# Designing a minibinder against Hcp

The target was the bacterial type VI secretion system tube protein Hcp.

Target sequence: MAFKGEIYIEGPDGPLEGPRENGTSMVYEFVHEVYLPYETETNRVQGSRRITAFNITKDIDKITPILYQYCCEGTKLKKVTIVLYKIKEASEIPYFNYILENTTIVSVRNFMPTTKSKENENVGHLEEVKFMAEKFTWNHEPTDKDGRKGGSPTYQEVGF

Starting binder: GKEYYSEKEGKELFAKVLNGEKSIDDLKDVAKQNPAMAIQMLVFGFVNKEGADKVEKEALEFIDAIADILDEEDVEEYREWVKEVMAKLRQ

Here is the predicted structure of the unmutated complex.
């Protein structure tokens, strides 16, 4: 699993201090889905768009115990920032980010390996964290050879 | 693999560990149903209170104390997990 980005979490008592340079934690996988239910028999959209939890896979690190505490207490986080990277000329260049506001951690999961599964060897030091945000913003920062913006929109949505 | 408690029951129990209402010894009863959950609660619930060196020792002793209800191969897997995770928590 390759490194894909970083997460920065601002709790009610201040930002969490992850192990990376700016207090961020490494993110290896990111999943978020927005969809419109569709009914094939009527060939039309059924209901309004569905916004799911933001699901990330991150390394276990020194913020992990605090994330469990927030999840168990239902703590409302002011801001969570997720930045996704791509490689350009041997440098990590941010190309996409999400800003989640008024966010609750709804799940933190870590799997201990068992002797019964061959595929679990690398997940023992990873954790899945799911967030439900009242508001989120995402944007894409296109790059060219000069790294200049190409008209990327900022999108904002109410998460519930 | 072993089953976790239900999500609701697990959150309520872990909150009691975090607030000091449940001790490490109380986690032995948890281990009867879900040893992985008990070990995770020990590590993540006590590391900020007691420090990584003490919690690592306590977690390894806990695994030894419940070894009779574990598959023999899982004892070594759990001990390895504790050491690897404690290294991560120290960074």
């Amino acid at each position: 699993m390759a490194f894909k980005g970083e997460i920065y979490i601002e709790g009610p008592d201040g930002p969490l201090e992850g192990p990376r340079e700016n207090g961020t934690s490494m993110v290896y996988e990111f999943v978020h889905e927005v969809y419109l239910p569709y009914e094939t028999e009527t060939n039309r959209v059924q209901g309004s768009r569905r916004i799911t939890a933001f699901n990330i896979t991150k390394d276990i690190d020194k913020i992990t115990p605090i994330l469990y505490q927030y999840c168990c207490e239902g703590t409302k986080l002011k801001k969570v920032t997720i930045v996704l990277y791509k490689i350009k000329e041997a440098s990590e260049i941010p190309y996409f980010n999400y800003i989640l506001e008024n966010t609750t951690i709804v799940s933190v999961r870590n799997f201990m390996p068992t002797t019964k599964s061959k595929e679990n060897e690398n997940v023992g030091h990873l954790e899945e964290v799911k967030f439900m945000a009242e508001k989120f913003t995402w944007n894409h920062e296109p790059t060219d050879k000069d790294g200049r913006k190409g008209g990327s929109p900022t999108y904002q949505e109410v998460g519930f | 693999g072993k089953e976790y408690y239900s999500e609701k029951e697990g959150k309520e129990l872990f909150a009691k560990v975090l607030n000091g209402e449940k001790s490490i010894d109380d986690l032995k009863d948890v281990a009867k149903q879900n040893p992985a959950m008990a070990i995770q609660m020990l590590v993540f619930g006590f590391v900020n209170k007691e420090g990584a060196d003490k919690v690592e020792k306590e977690a390894l002793e806990f695994i030894d104390a419940i070894a009779d209800i574990l598959d023999e191969e899982d004892v070594e897997e759990y001990r390895e997990w504790v050491k690897e995770v404690m290294a991560k928590l120290r960074q």

All structures and binding effects here were computed, and none was measured.

## The target's Met112 loop

The first candidate was I69K+E77R+Y78M. Binder Ile69 had no steady contact, while Glu77 and Tyr78 rested on target Thr115 and Met112, respectively. Predicted binding barely moved, so the starting design remained the running best. Arg77 added target Glu121 and Met78 still covered Met112, suggesting some tolerance here.

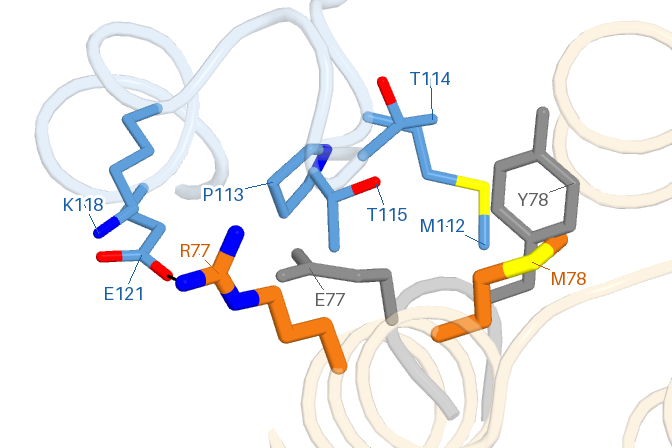
E77R+Y78M near target Met112, Thr115 and Glu121, with old side chains gray, new ones orange and target residues blue. Dashes in these pictures mark polar contacts in a single prediction; the text counts only contacts that most of the models share.

## Helix 3 of the binder

Consider F44L+D71L+L89H. Binder Phe44 had packed against target Ile60, Thr64 and Tyr68, Asp71 had grazed Lys116, and Leu89 had met Pro65. Predicted binding fell sharply. No reliable pose emerged, perhaps because two hydrophobic contacts were disturbed together.

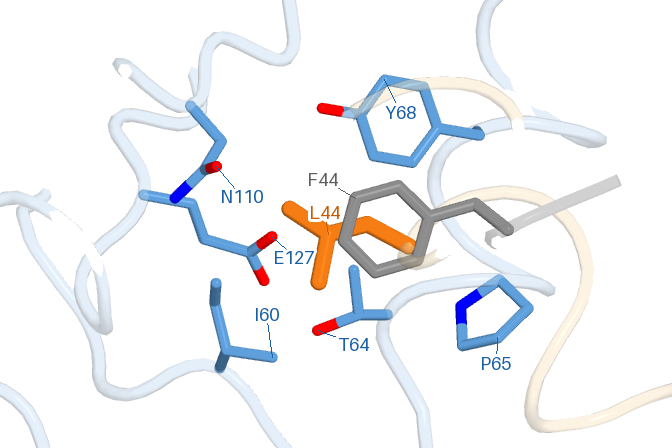
F44L laid onto the earlier pose, near target Ile60, Thr64 and Tyr68.

A36G+F44L+V85M changed the same phenylalanine, plus binder Ala36 and Val85, which touched target Met112 and Ile60. With these installed, the binder was predicted to be far inferior. Its placement was again uncertain. The shared F44L suggested that leucine could not replace the broad ring, though it was never tested alone.

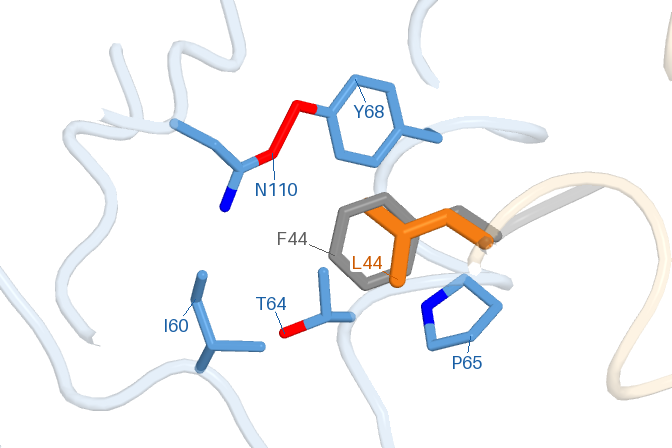
F44L near target Ile60, Thr64, Pro65 and Tyr68.

N48L replaced a binder asparagine that only brushed target Pro65 and Ile66. Predicted affinity improved, making this the running best. Leu48 packed against both and reached Gln69, probably because a nonpolar side chain suited this greasy helical surface. Binder Lys11 also moved its hydrogen bond from the backbone of target Val106 to that of Cys71.

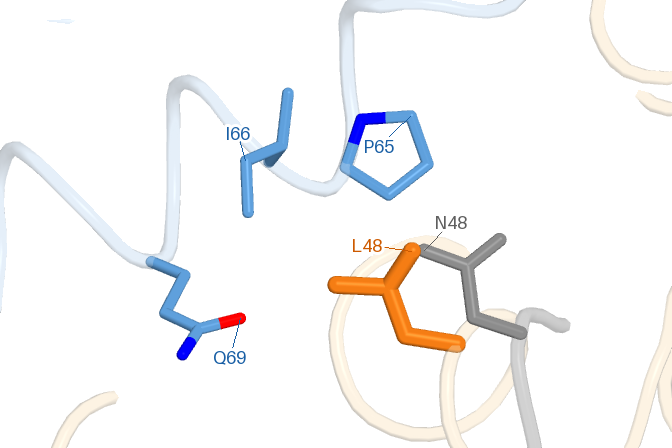
N48L beside target Pro65, Ile66 and Gln69.

L48S+Y78L+E84T altered that leucine, binder Tyr78 on target Met112, and binder Glu84, which hydrogen-bonded to target His125. The predicted direction was steeply downward. The model found no convincing pose. A small, polar serine plausibly gave up the leucine's packing, but either companion could have contributed.

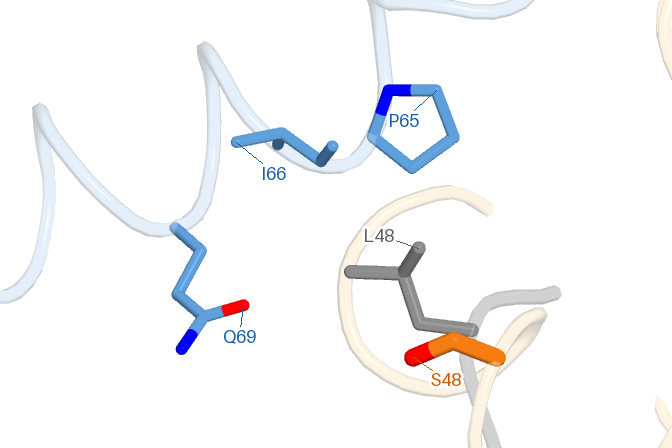
L48S beside target Pro65, Ile66 and Gln69.

## Along the binder's helix 5

Next came F14H+Y78R+L89F. Binder Phe14 had lain on target Tyr68 and Cys72, Tyr78 on Met112, and Leu89 on Pro65. Together these swaps worsened predicted binding. His14 kept its partners and Phe89 added target Asp61 and Lys62, but Arg78 scarcely reached Met112, which binder Ala36 also left. Thinner cover over that methionine may have mattered.

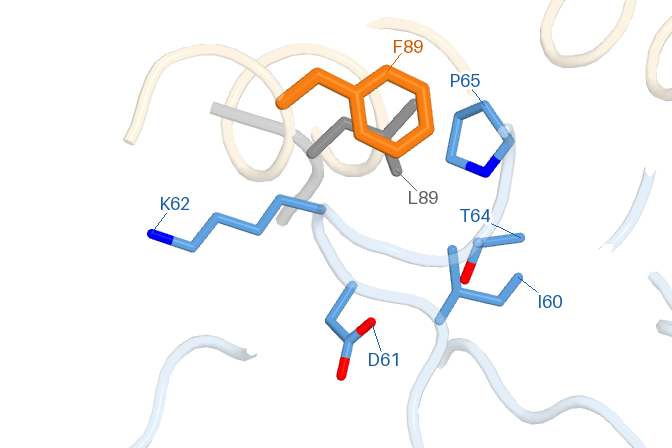
L89F near target Asp61, Lys62 and Pro65.

E77R+Y78M+W81Y involved binder Glu77 on target Thr114 and Thr115, Tyr78 on Met112, and Trp81, which spanned Asn110, Met112, Pro113 and Gly124. The resulting binder was modelled as inferior. Tyr81 kept Met112 and a hydrogen bond to Asn110, but lost Pro113 and the Gly124 backbone bond. Since the other two swaps had appeared harmless in the first candidate, the smaller ring was the likeliest cause.

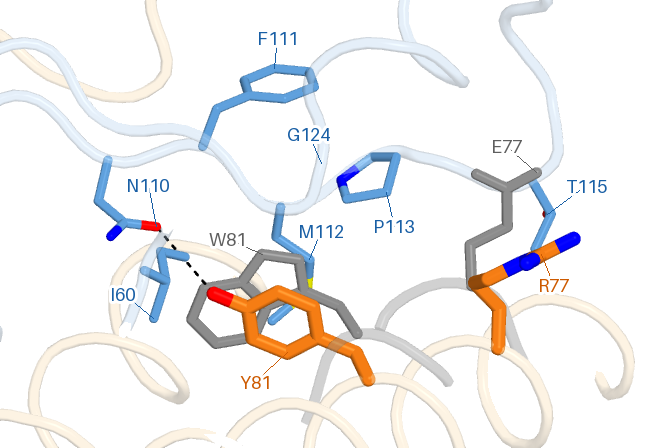
W81Y+E77R near target Asn110, Met112, Thr115 and Gly124.

In D74Q+K88D+L89K, binder Asp74 had hydrogen-bonded to target Thr115, Lys88 had lain across Ile60 and His125, and Leu89 had touched Pro65. Predicted affinity was badly compromised. No pose was dependable. Aspartate at 88 would bring negative charge near target Asp61, one of several possible penalties.

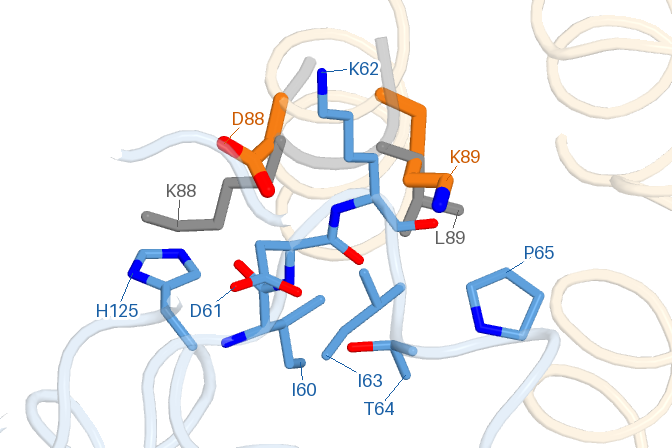
L89K+K88D laid onto the earlier pose, near target Ile60, Asp61, Pro65 and His125.

## The binder's helix 1 and the loop-facing side of helix 5

K11R stood alone. Binder Lys11 had packed on target Cys71 and Cys72 and hydrogen-bonded to the Cys71 backbone. Predicted binding went down. Arg11 kept only Cys72, and binder Glu7 lost its bond to target Ser107. With charge unchanged, the bulkier guanidinium group probably fitted less well.

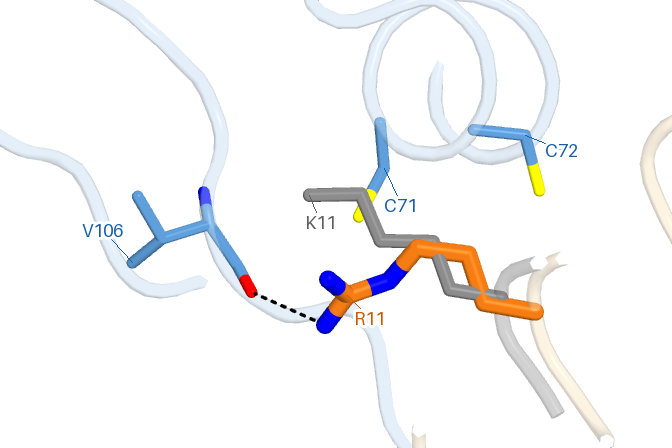
K11R near target Cys71, Cys72 and Val106.

Take F14W+A36V+K88L, at binder positions that had contacted target Tyr68 and Cys72, Met112, and Ile60 and His125, respectively. It was expected to bind much more weakly. Without a trustworthy pose, crowding at 14 or 36 and the lost charge at 88 remained guesses.

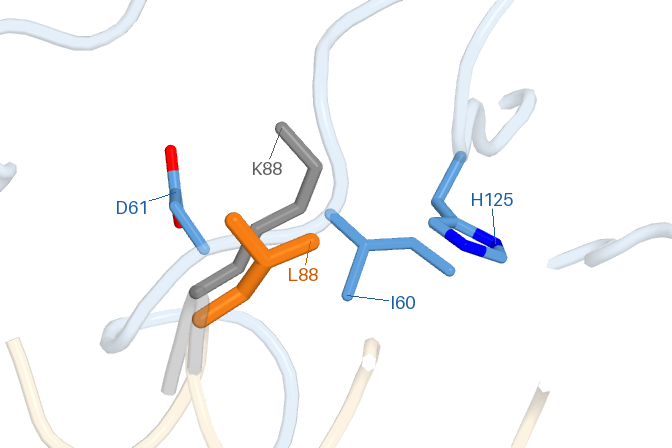
K88L near target Ile60, Asp61 and His125.

E7Q+Y78R+E84W replaced binder Glu7 and Glu84, hydrogen-bonded to target Ser107 and His125, along with Tyr78 on Met112. This made a poorer binder in the predictions. Trp84 kept the His125 bond and added Ile60, and Arg78 still met Met112. However, Gln7 barely reached Ser107 and binder Trp81 lost its bond to target Asn110 and some packing, which may have outweighed the gain.

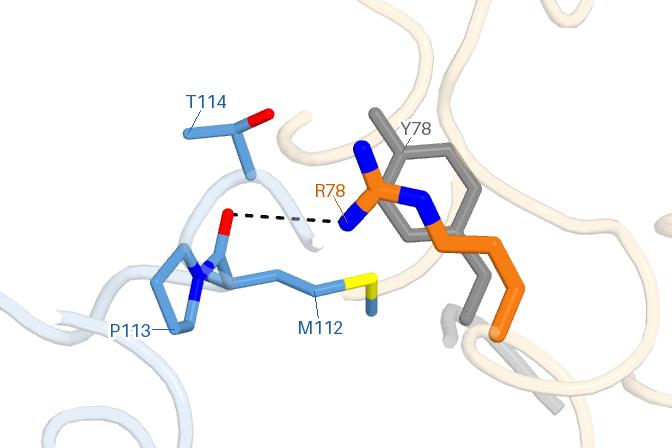
Y78R beside target Met112, Pro113 and Thr114.

For F14M+E76K+E77M, binder Phe14 had covered target Tyr68 and Cys72, Glu76 had no steady partner, and Glu77 had touched Thr114 and Thr115. Computed affinity improved, and this became the running best. Met14 kept both partners, while Met77 lay on target Pro113 and Thr114. Nonpolar packing there, or removing two acids near target Glu121, might have helped, though no swap was isolated.

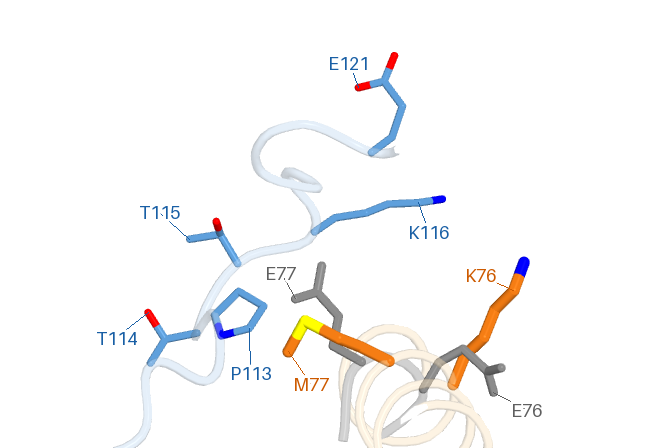
E77M+E76K near target Pro113, Thr114 and Glu121.

## The rim of the interface

D71E lengthened a binder loop residue that by then had no steady target contact. Predicted binding stayed about level, and the running best was retained. Glu71 found no partner either, as might be expected of a conservative change outside the contact surface.

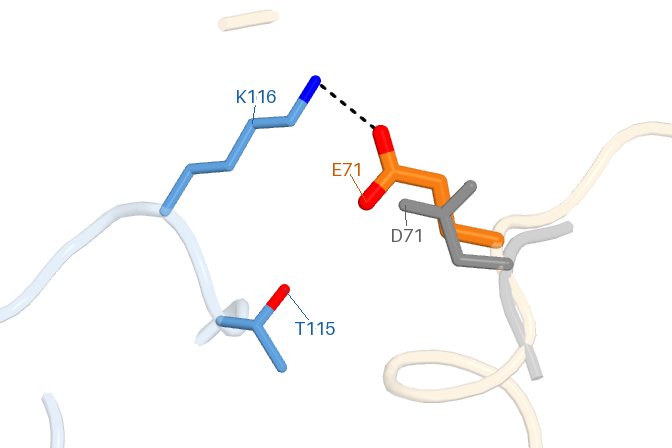
D71E near target Thr115 and Lys116.

Consider V47L+E73D+E84N. Binder Val47 had sat on target Pro65, Glu73 had no steady contact, and Glu84 had hydrogen-bonded to His125. Modelled binding worsened greatly. Leu47 still met Pro65, Asp73 remained free, and Asn84 touched His125 without the bond. These modest changes did not explain so large a drop.

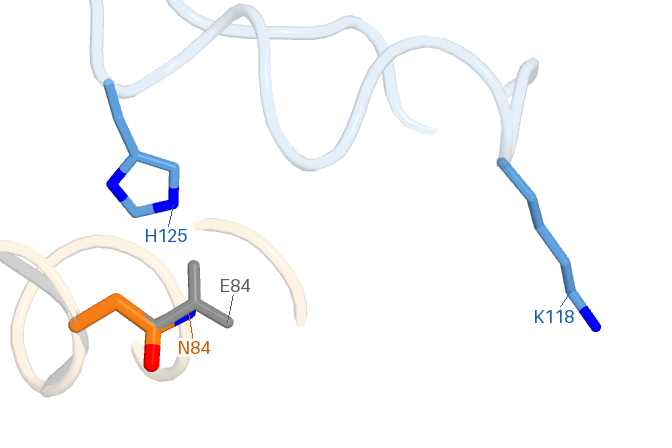
E84N near target Lys118 and His125.

L48N+M77R+K88A changed binder Leu48 on target Pro65 and Ile66, Met77 on Pro113 and Thr114, and Lys88 on Ile60. With all three in place, the binder was predicted to be much weaker. Arg77 kept its partners, but Asn48 and Ala88 only skimmed the target. Undoing N48L probably cost packing, as did truncating the lysine.

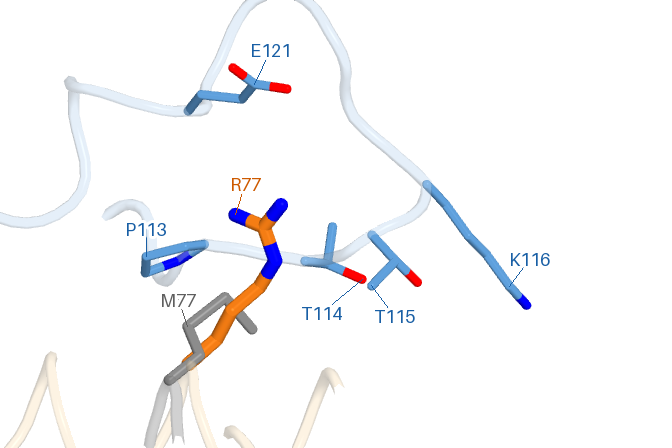
M77R beside target Pro113, Thr114 and Thr115.

In A15R+N34D+M37L, binder Ala15 had touched target Cys72, while Asn34 and Met37 had no steady contacts. Predicted affinity rose, giving a new running best. Arg15 stayed on Cys72, and the other two remained off the target. Farther away, binder Met77 gained target Lys118 and Tyr78 gained Thr114, while Glu84 lost its His125 bond. The contacts offered no clear cause.

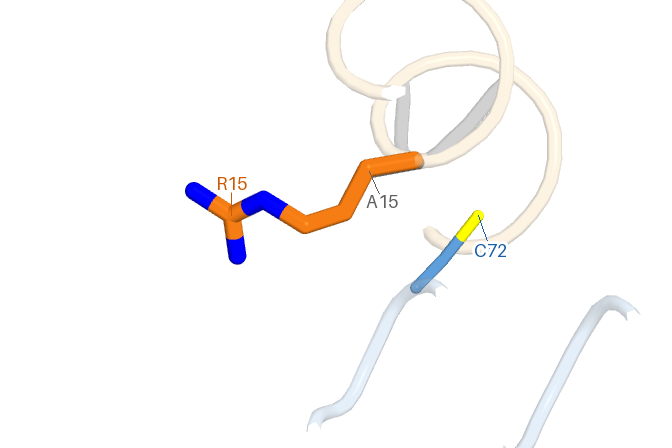
A15R beside target Cys72.

R15F+L18G+Q91M altered binder Arg15 on target Cys72, Leu18 on Gln69 and Cys72, and Gln91, whose backbone bonded to Lys62. Predicted binding turned sharply downward. The binder adopted a different pose, with Phe15 on target Tyr8, Asn22 and Thr24, Gly18 unengaged, and the Met91 backbone bonded to Lys135. Glycine may have both removed packing and loosened helix 1.

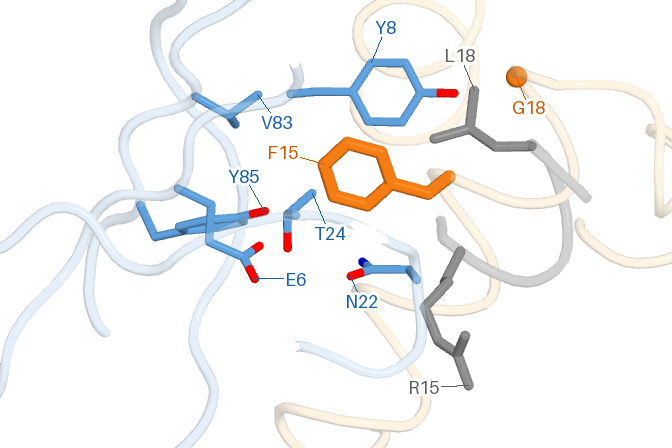
R15F+L18G near target Tyr8, Asn22 and Thr24, with the old binder laid onto the new pose.

## The whole interface

The best design overall carried F14M+A15R+N34D+M37L+N48L+E76K+E77M. It was predicted to bind far better than the start, with a confidently modelled interface.

Final binder: GKEYYSEKEGKELMRKVLNGEKSIDDLKDVAKQDPALAIQMLVFGFVLKEGADKVEKEALEFIDAIADILDEEDVKMYREWVKEVMAKLRQ

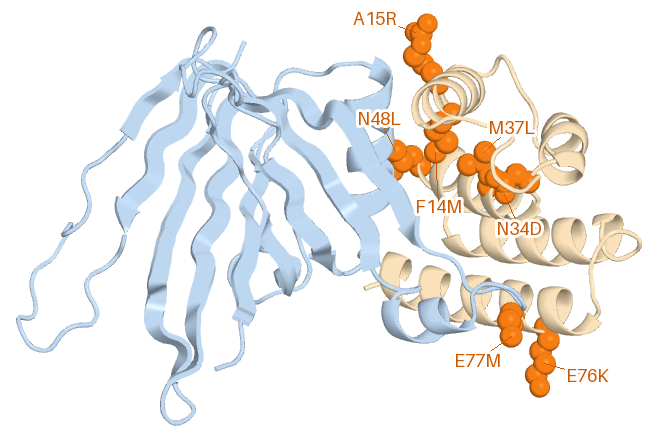
The final complex, with the target pale blue, the binder pale orange and side chains that differ from the start as orange spheres.

The predictions favored nonpolar cover for the target surface from Ile60 to Cys72. This came from the binder's aromatic Phe44, supported by Met14, Leu18, Val47, Leu48, Val85 and Leu89. Leucine over asparagine at 48 was the one gain traced to a single swap. At the edge of this patch, binder position 11 preferred lysine to arginine.

Around target Met112, the favored binder offered the large rings of Trp81 and Tyr78, with Ile39 and Met77 alongside, although methionine appeared tolerable at 78. Polar anchors came from binder Asp74 to target Thr115 and binder Glu7 to target Ser107, while the long binder Lys88 lay over target Ile60 and His125.

The predictions argued against small polar residues at binder position 48. More tentatively, because these swaps came in groups, they disfavored shrinking Phe44, Trp81 or Leu18, putting arginine at 78, and replacing Glu84, Lys88 or Leu89.